Student: What surface does this nanobody cover?

Tutor: A mostly helical face of a PE family protein from Micromonospora, where leucines lie among polar and charged side chains.

Student: Here is the target: MTEQSVLANLGQFEWDSTESVSYEVAIEAVSQAVAAITPLIATARQQDNDAAVAELINLRKQCIAARNELRPTDHQAIADATQHYRNLAEQLGRRAA

And the starting nanobody: QVQLQESGGGLVQAGGSLRLSCAASGSISNILSEGWYRQAPGKEREFVAAINILGSTTYRDSVKGRFTISRDNAKNTVYLQMNSLKPEDTAVYYCAALDLLGGRFYDYWGQGTQVTVSS

In silico complex, binder last:
């Protein structure tokens, strides 16, 4: 093995590490949206609003399914998830206040 | 603060199609979900279809594959495409919206549009 062979391998390793970081960022974004929904379900129940409870449970279920379906190699889905779910969590936070 | 205006109801033969529209106006920026409910004479109002803030759709089992809900955000309008209509689909169809504002949930309803499916 040469020094240049080792450096080439480090470059490949950095690409794999970058994919892992991006994936974890998307997973966290979806998890933040799930966390924002959960207290809203309790609020809807306190208001005796059955339609709101059903919609929020369904929304949370959809977020969880999306998180479970994400793959580290699907870069477009990762980028989309990060953007959409950060925005969702932020919107829900503003509306809850 | 949200106004919902329905259109597109009418009389149609079994097997036919109709498209309902629901135009939303007013303070619409906090809507989380929009959808359709229906009520036949002597029966409870029942859920038909909804589309949420993520664009995900949910359907009553009896209409899956026949009805399609969609949204045009530029027009603030939600559509219900109803295909392969059956006499059992005869009902008043109501547009509904779920709003979250200031930590409170609000339900808004349209006036309803009659759909009649003849044998």
């Amino acid at each position: 093995m040469t020094e240049q062979s080792v450096l080439a391998n480090l470059g490949q390793f950095e690409w794999d590490s970058t994919e892992s970081v991006s994936y974890e960022v998307a997973i966290e974004a979806v998890s933040q949206a799930v966390a924002a929904i959960t207290p809203l379900i309790a609020t809807a129940r306190q208001q005796d609003n059955d339609a709101a409870v059903a919609e929020l449970i369904n929304l949370r279920k959809q977020c969880i399914a999306a998180r479970n379906e994400l793959r580290p190699t699907d870069h477009q889905a990762i980028a989309d998830a990060t953007q959409h779910y950060r925005n969702l969590a932020e919107q829900l936070g503003r509306r809850a206040a | 603060q949200v106004q919902l205006q329905e259109s597109g109801g009418g009389l149609v033969q079994a097997g036919g199609s109709l498209r309902l529209s629901c135009a939303a106006s007013g303070s619409i920026s906090n809507i989380l979900s929009e959808g359709w409910y229906r009520q036949a004479p002597g029966k409870e109002r029942e859920f038909v279809a909804a589309i949420n803030i993520l664009g995900s759709t949910t359907y009553r089992d009896s209409v899956k594959g026949r009805f399609t809900i969609s949204r045009d955000n530029a027009k603030n309008t939600v559509y219900l495409q109803m295909n392969s209509l059956k006499p059992e689909d005869t009902a008043v169809y109501y547009c509904a919206a779920l709003d979250l504002l200031g930590g409170r949930f609000y339900d808004y309803w349209g006036q309803g549009t009659q759909v009649t499916v003849s044998s």

Tutor: Numbering runs sequentially along each chain, without an antibody scheme. Every structure and outcome here is computed from a model of the interface, not measured.

Student: What does N52->S/R104->T do?

Tutor: It is predicted to destabilize the complex. In CDR2, N52 hydrogen-bonds to target Q62, and the shorter serine loses that bond. CDR3 position 104 only grazes target Q47 either way. The lost bond may outweigh the new backbone bonds from binder G103.

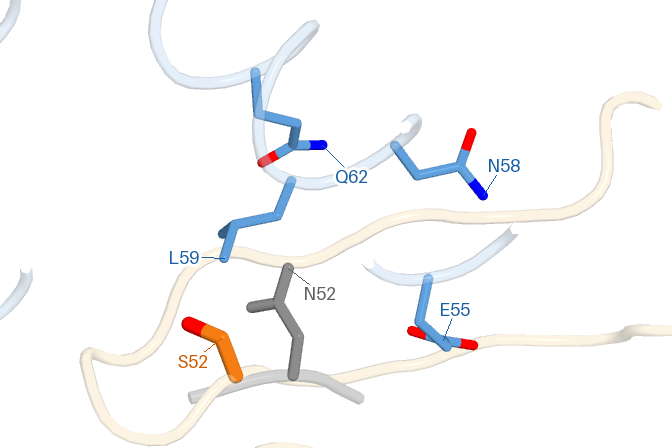
N52->S, with the old side chain gray, the new one orange, and target E55, N58, L59 and Q62 blue. These views use one predicted model apiece and draw its polar contacts as dashes; the discussion ignores those that don't recur across predictions.

Student: And N52->L/G103->D/F105->T?

Tutor: It comes out far behind, with no reliable placement on the target. Originally, F105 in CDR3 nestles among target L40, T43, A44, Q47, A52 and L56. Threonine probably cannot fill that space, but any of these changes could contribute.

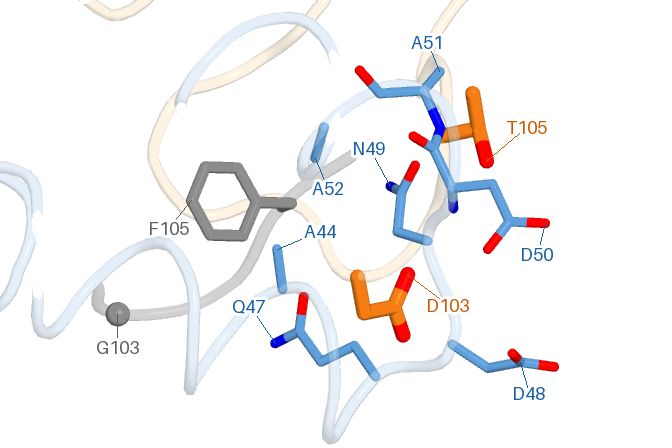
F105->T/G103->D overlaid on the earlier pose, near target A44, Q47 and A52.

Student: What about G103->T/D107->R?

Tutor: This is predicted to destabilize the complex greatly. Position 107 trades a hydrogen bond to target N49 for a salt bridge with target E55, while binder positions 102 and 103 lose their backbone bonds to target R95. The loop may need glycine's flexibility.

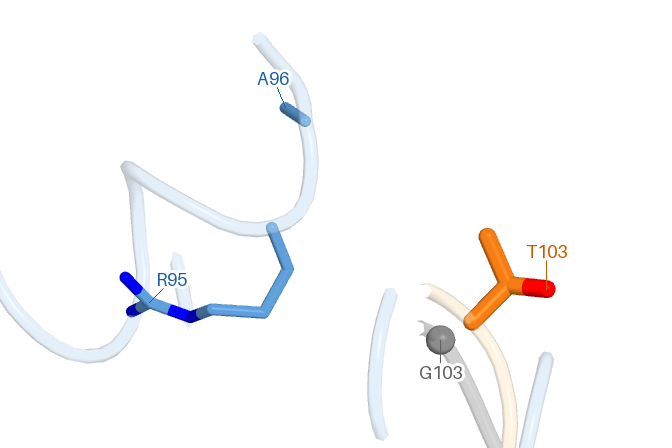
G103->T beside target R95 and A96.

Student: How does L101->A/R104->I fare?

Tutor: It comes out ahead and becomes the best design so far. Before and after, these CDR3 positions merely brush target R95 and Q47, respectively. Binder G103 gains a backbone bond to Q47, so the benefit may lie in how the loop settles.

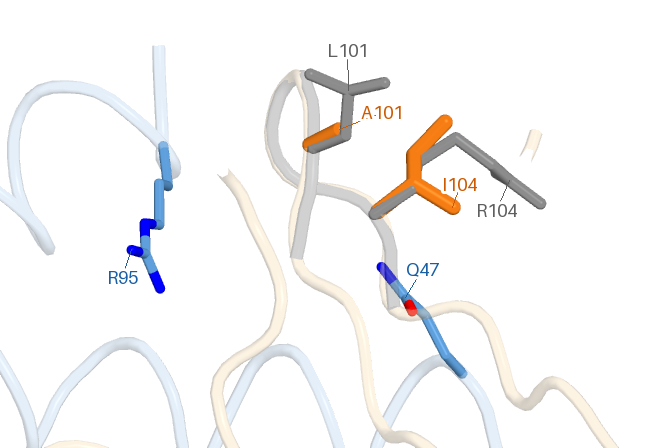
L101->A/R104->I with target Q47 and R95.

Student: Building on that, N30->D/S56->H/F105->W?

Tutor: The prediction puts it far behind. D30 in CDR1 forms a salt bridge with target R95, H56 still meets target Q62, and W105 reaches target N49. However, binder positions 30 and 102 lose backbone bonds to R95, which the added contacts may not repay.

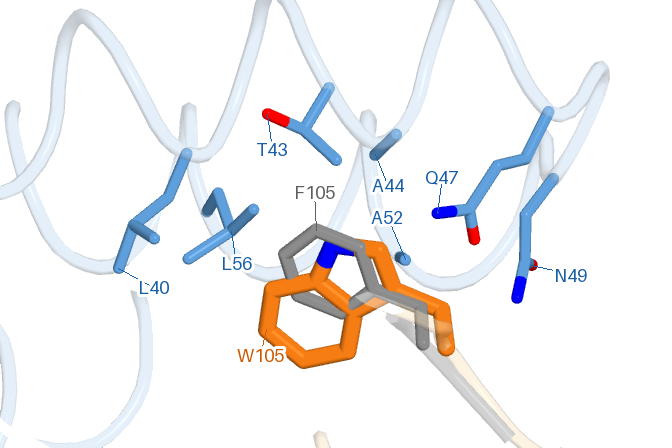
F105->W among target L40, T43, A44, N49, A52 and L56.

Student: What happens with L54->Y/G103->A?

Tutor: It falls far behind, without a dependable pose. L54 in CDR2 had rested against target L59, Q62, Y85 and L88. Tyrosine may be too bulky there, or alanine may disturb the CDR3 backbone.

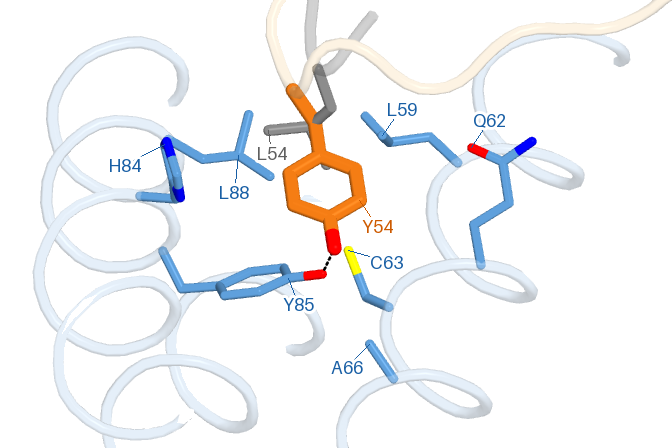
L54->Y near target L59, Q62, Y85 and L88.

Student: And N52->E/G103->A?

Tutor: Strong destabilization is predicted. The changes replace the amide that bonds to target Q62 and the glycine that bonds to target Q47, R95 and A96. No trustworthy pose emerges to show which matters more.

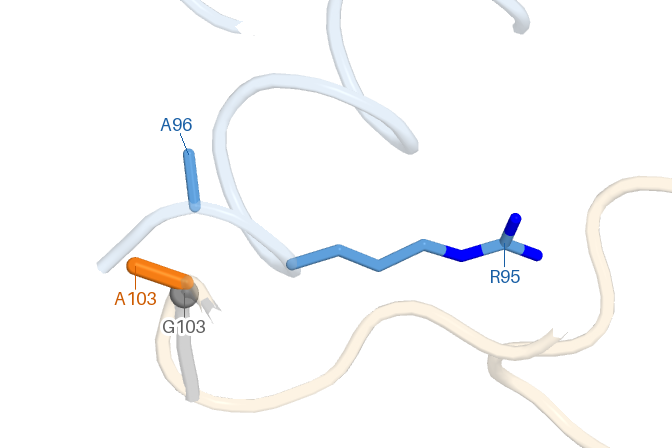
G103->A beside target R95 and A96.

Student: What about S56->G alone?

Tutor: It is predicted to stabilize the complex, and is kept. The CDR2 serine lay against target Q62, which glycine hardly reaches, and binder I53 loses contact with target L59. The contacts don't explain the gain; perhaps glycine eases the turn.

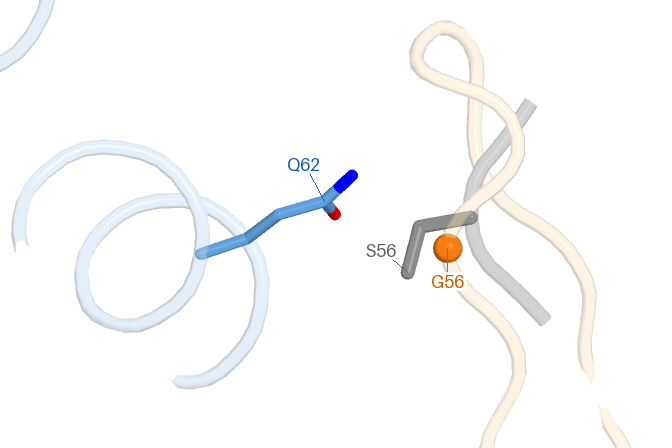
S56->G next to target Q62.

Student: How about I104->R/F105->L/D107->G?

Tutor: That design comes out behind. R104 makes no lasting contact, L105 touches target L40 but gives up A52 and L56, and G107 loses the bond to target N49. CDR1 also lets go of target R95. The smaller side chains plausibly anchor CDR3 less well.

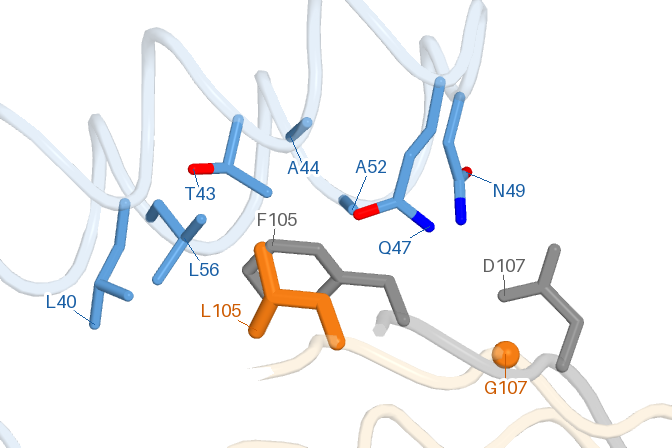
F105->L/D107->G with target L40, N49, A52 and L56.

Student: And L100->V?

Tutor: It is predicted to destabilize the complex sharply. This CDR3 leucine spans target L40 and R95, whereas valine reaches only R95. As the sole change, it suggests that leucine's extra carbon supplies an important hydrophobic contact.

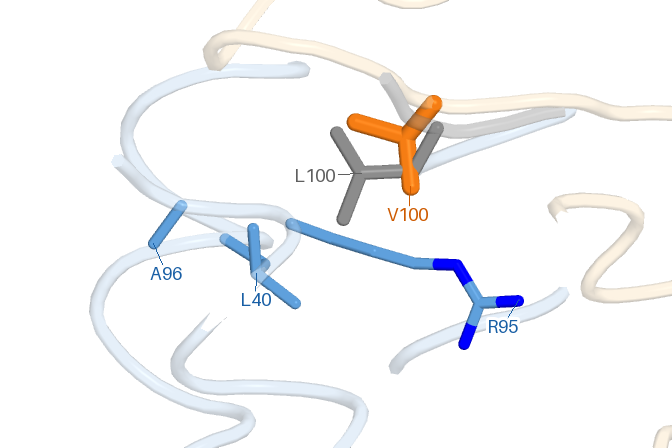
L100->V near target L40, R95 and A96.

Student: What does S29->D/I53->L/G55->A do?

Tutor: It comes out about level and is not kept. Position 29 bonds to target R95 through its backbone, which either residue can offer. Position 53 still meets target L88, and 55 still skims target Q62.

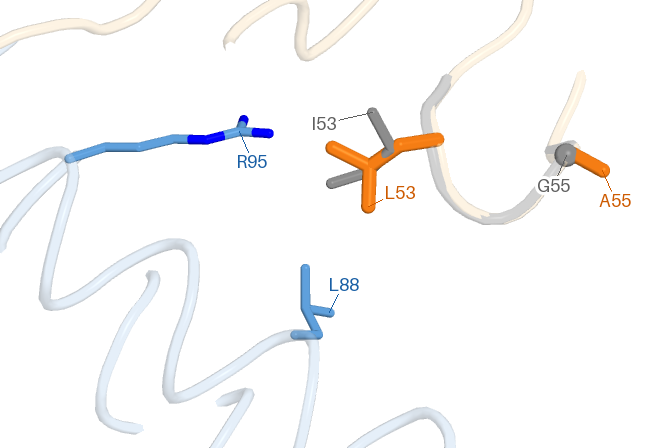
I53->L/G55->A with target L88 and R95.

Student: And I28->T/Y106->T/D107->N?

Tutor: This comes out ahead in the prediction, becoming the best design so far. Position 28 stays off the target, T106 now grazes target N49, and N107 keeps the hydrogen bond to N49 without aspartate's charge. Such similar contacts leave the gain unexplained.

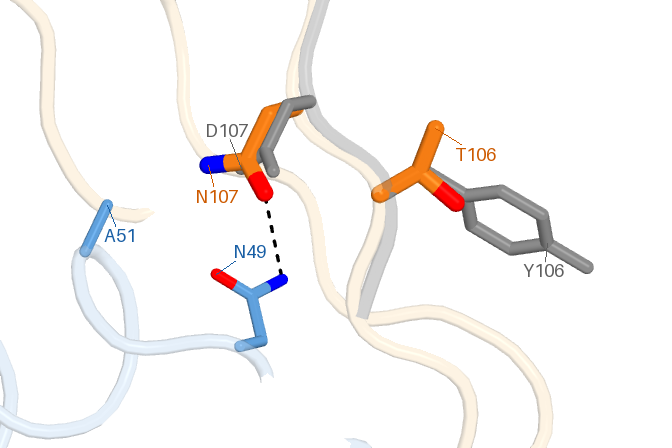
D107->N/Y106->T beside target N49 and A51.

Student: What about S33->R/L100->W/A101->E?

Tutor: Destabilization is predicted. R33 in CDR1 forms a salt bridge with target E55, W100 reaches target T43 and L92, and E101 has no stable partner. Yet binder positions 29, 30, 32 and 100 all lose contacts with target R95, possibly the greater cost.

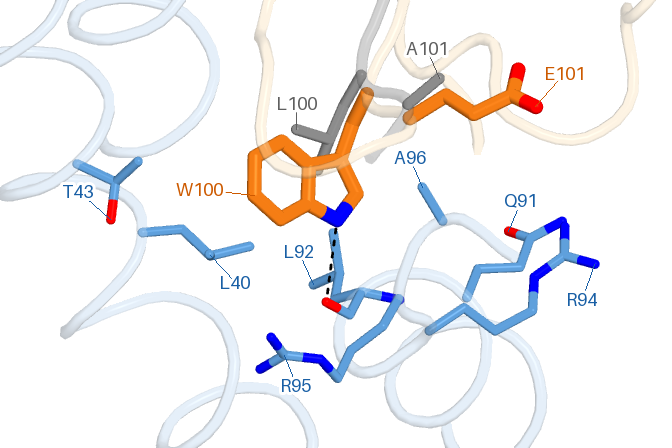
L100->W/A101->E among target L40, T43, L92 and R95.

Student: How does T58->N fare?

Tutor: The prediction is essentially unchanged, so threonine stays. The new CDR2 asparagine lies more fully against the target's own N58, apparently to little effect.

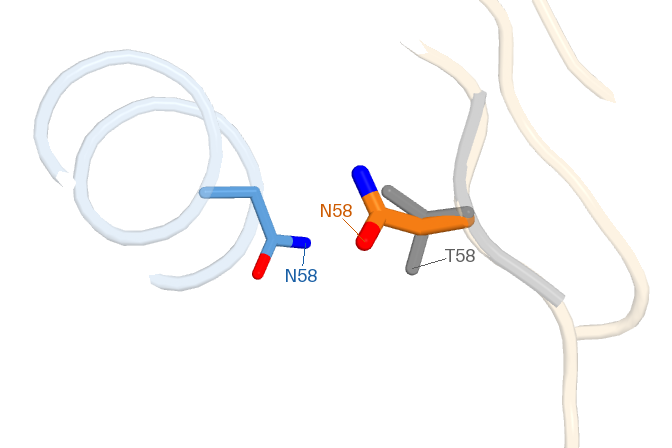
Binder T58->N beside target N58.

Student: And L54->T/G103->M?

Tutor: It comes out behind. The smaller, polar T54 keeps target L88 and picks up H84, but loses L59, Q62 and Y85. M103 adds packing against target L40, T43 and A96 while losing its backbone bond to R95. Either loss could be responsible.

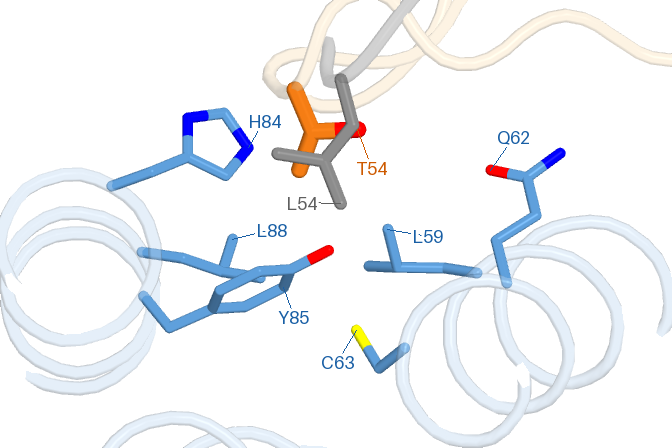
L54->T near target L59, Q62, H84, Y85 and L88.

Student: What happens with S33->N?

Tutor: It finishes roughly even and is not adopted. Asparagine hydrogen-bonds to target E55 just as serine does. Elsewhere, new bonds to target E55 and N49 may offset lost packing against target R95 and L59.

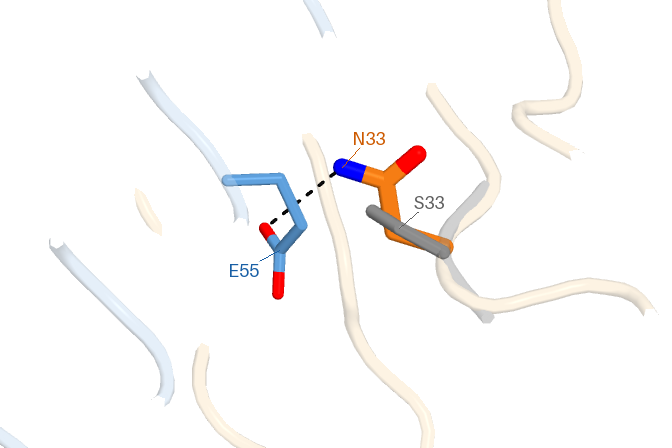
S33->N next to target E55.

Student: And N52->E/I104->S?

Tutor: It lands far behind in the prediction. E52 leaves target L59 and Q62 to bond with H84, while S104 still only brushes target Q47. Binder I53 and L54 lose target L88 and L59, respectively, suggesting that the longer, charged glutamate shifts CDR2 off its hydrophobic patch.

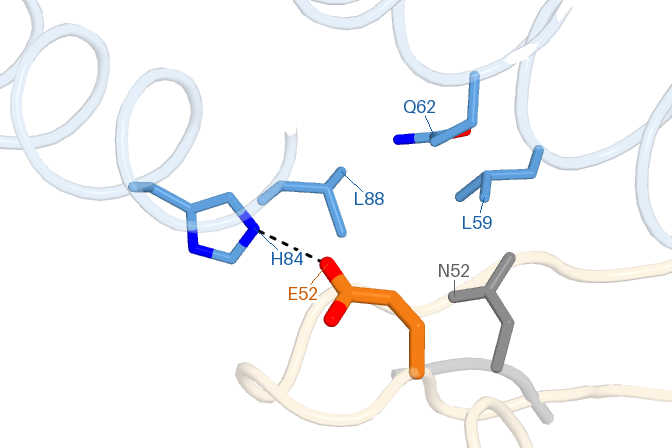
N52->E with target L59, Q62, H84 and L88.

Student: Which design is best overall?

Tutor: The one carrying I28->T/S56->G/L101->A/R104->I/Y106->T/D107->N. It comes out far ahead of the start, with a confidently predicted interface.

Its sequence is: QVQLQESGGGLVQAGGSLRLSCAASGSTSNILSEGWYRQAPGKEREFVAAINILGGTTYRDSVKGRFTISRDNAKNTVYLQMNSLKPEDTAVYYCAALDLAGGIFTNYWGQGTQVTVSS

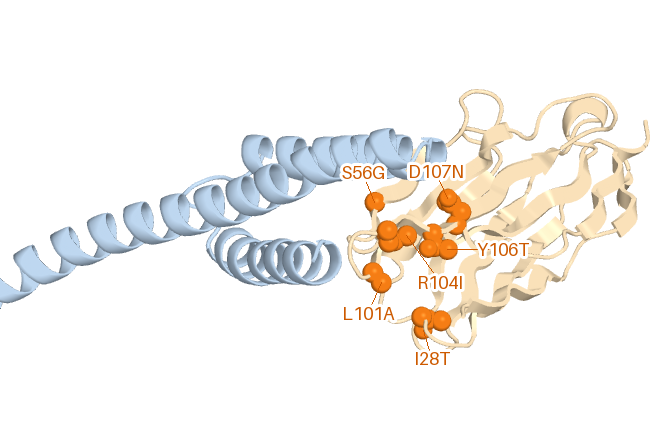
The final complex, with the target pale blue, the binder pale orange and the changed side chains as orange spheres.

Student: So what does this target want from a binder?

Tutor: The predictions favor well-fitted hydrophobic side chains: L54 against target L59, Y85 and L88, L100 reaching target L40, and F105 among target T43, A44, A52 and L56. Around them, they favor neutral hydrogen bonders: N52 for target Q62, serine or asparagine at 33 for target E55, and N107 for target N49, though aspartate also makes that bond. Target R95 is held by the backbone of binder S29, N30, G102 and G103. At the edge, glycine is preferred to serine at binder position 56.

They argue against shortening L100 or trading the backbone bonds to R95 for salt bridges or bulk. Every design replacing binder N52, L54, G103 or F105 also falls behind, although those changes always come with others, so their individual costs remain uncertain.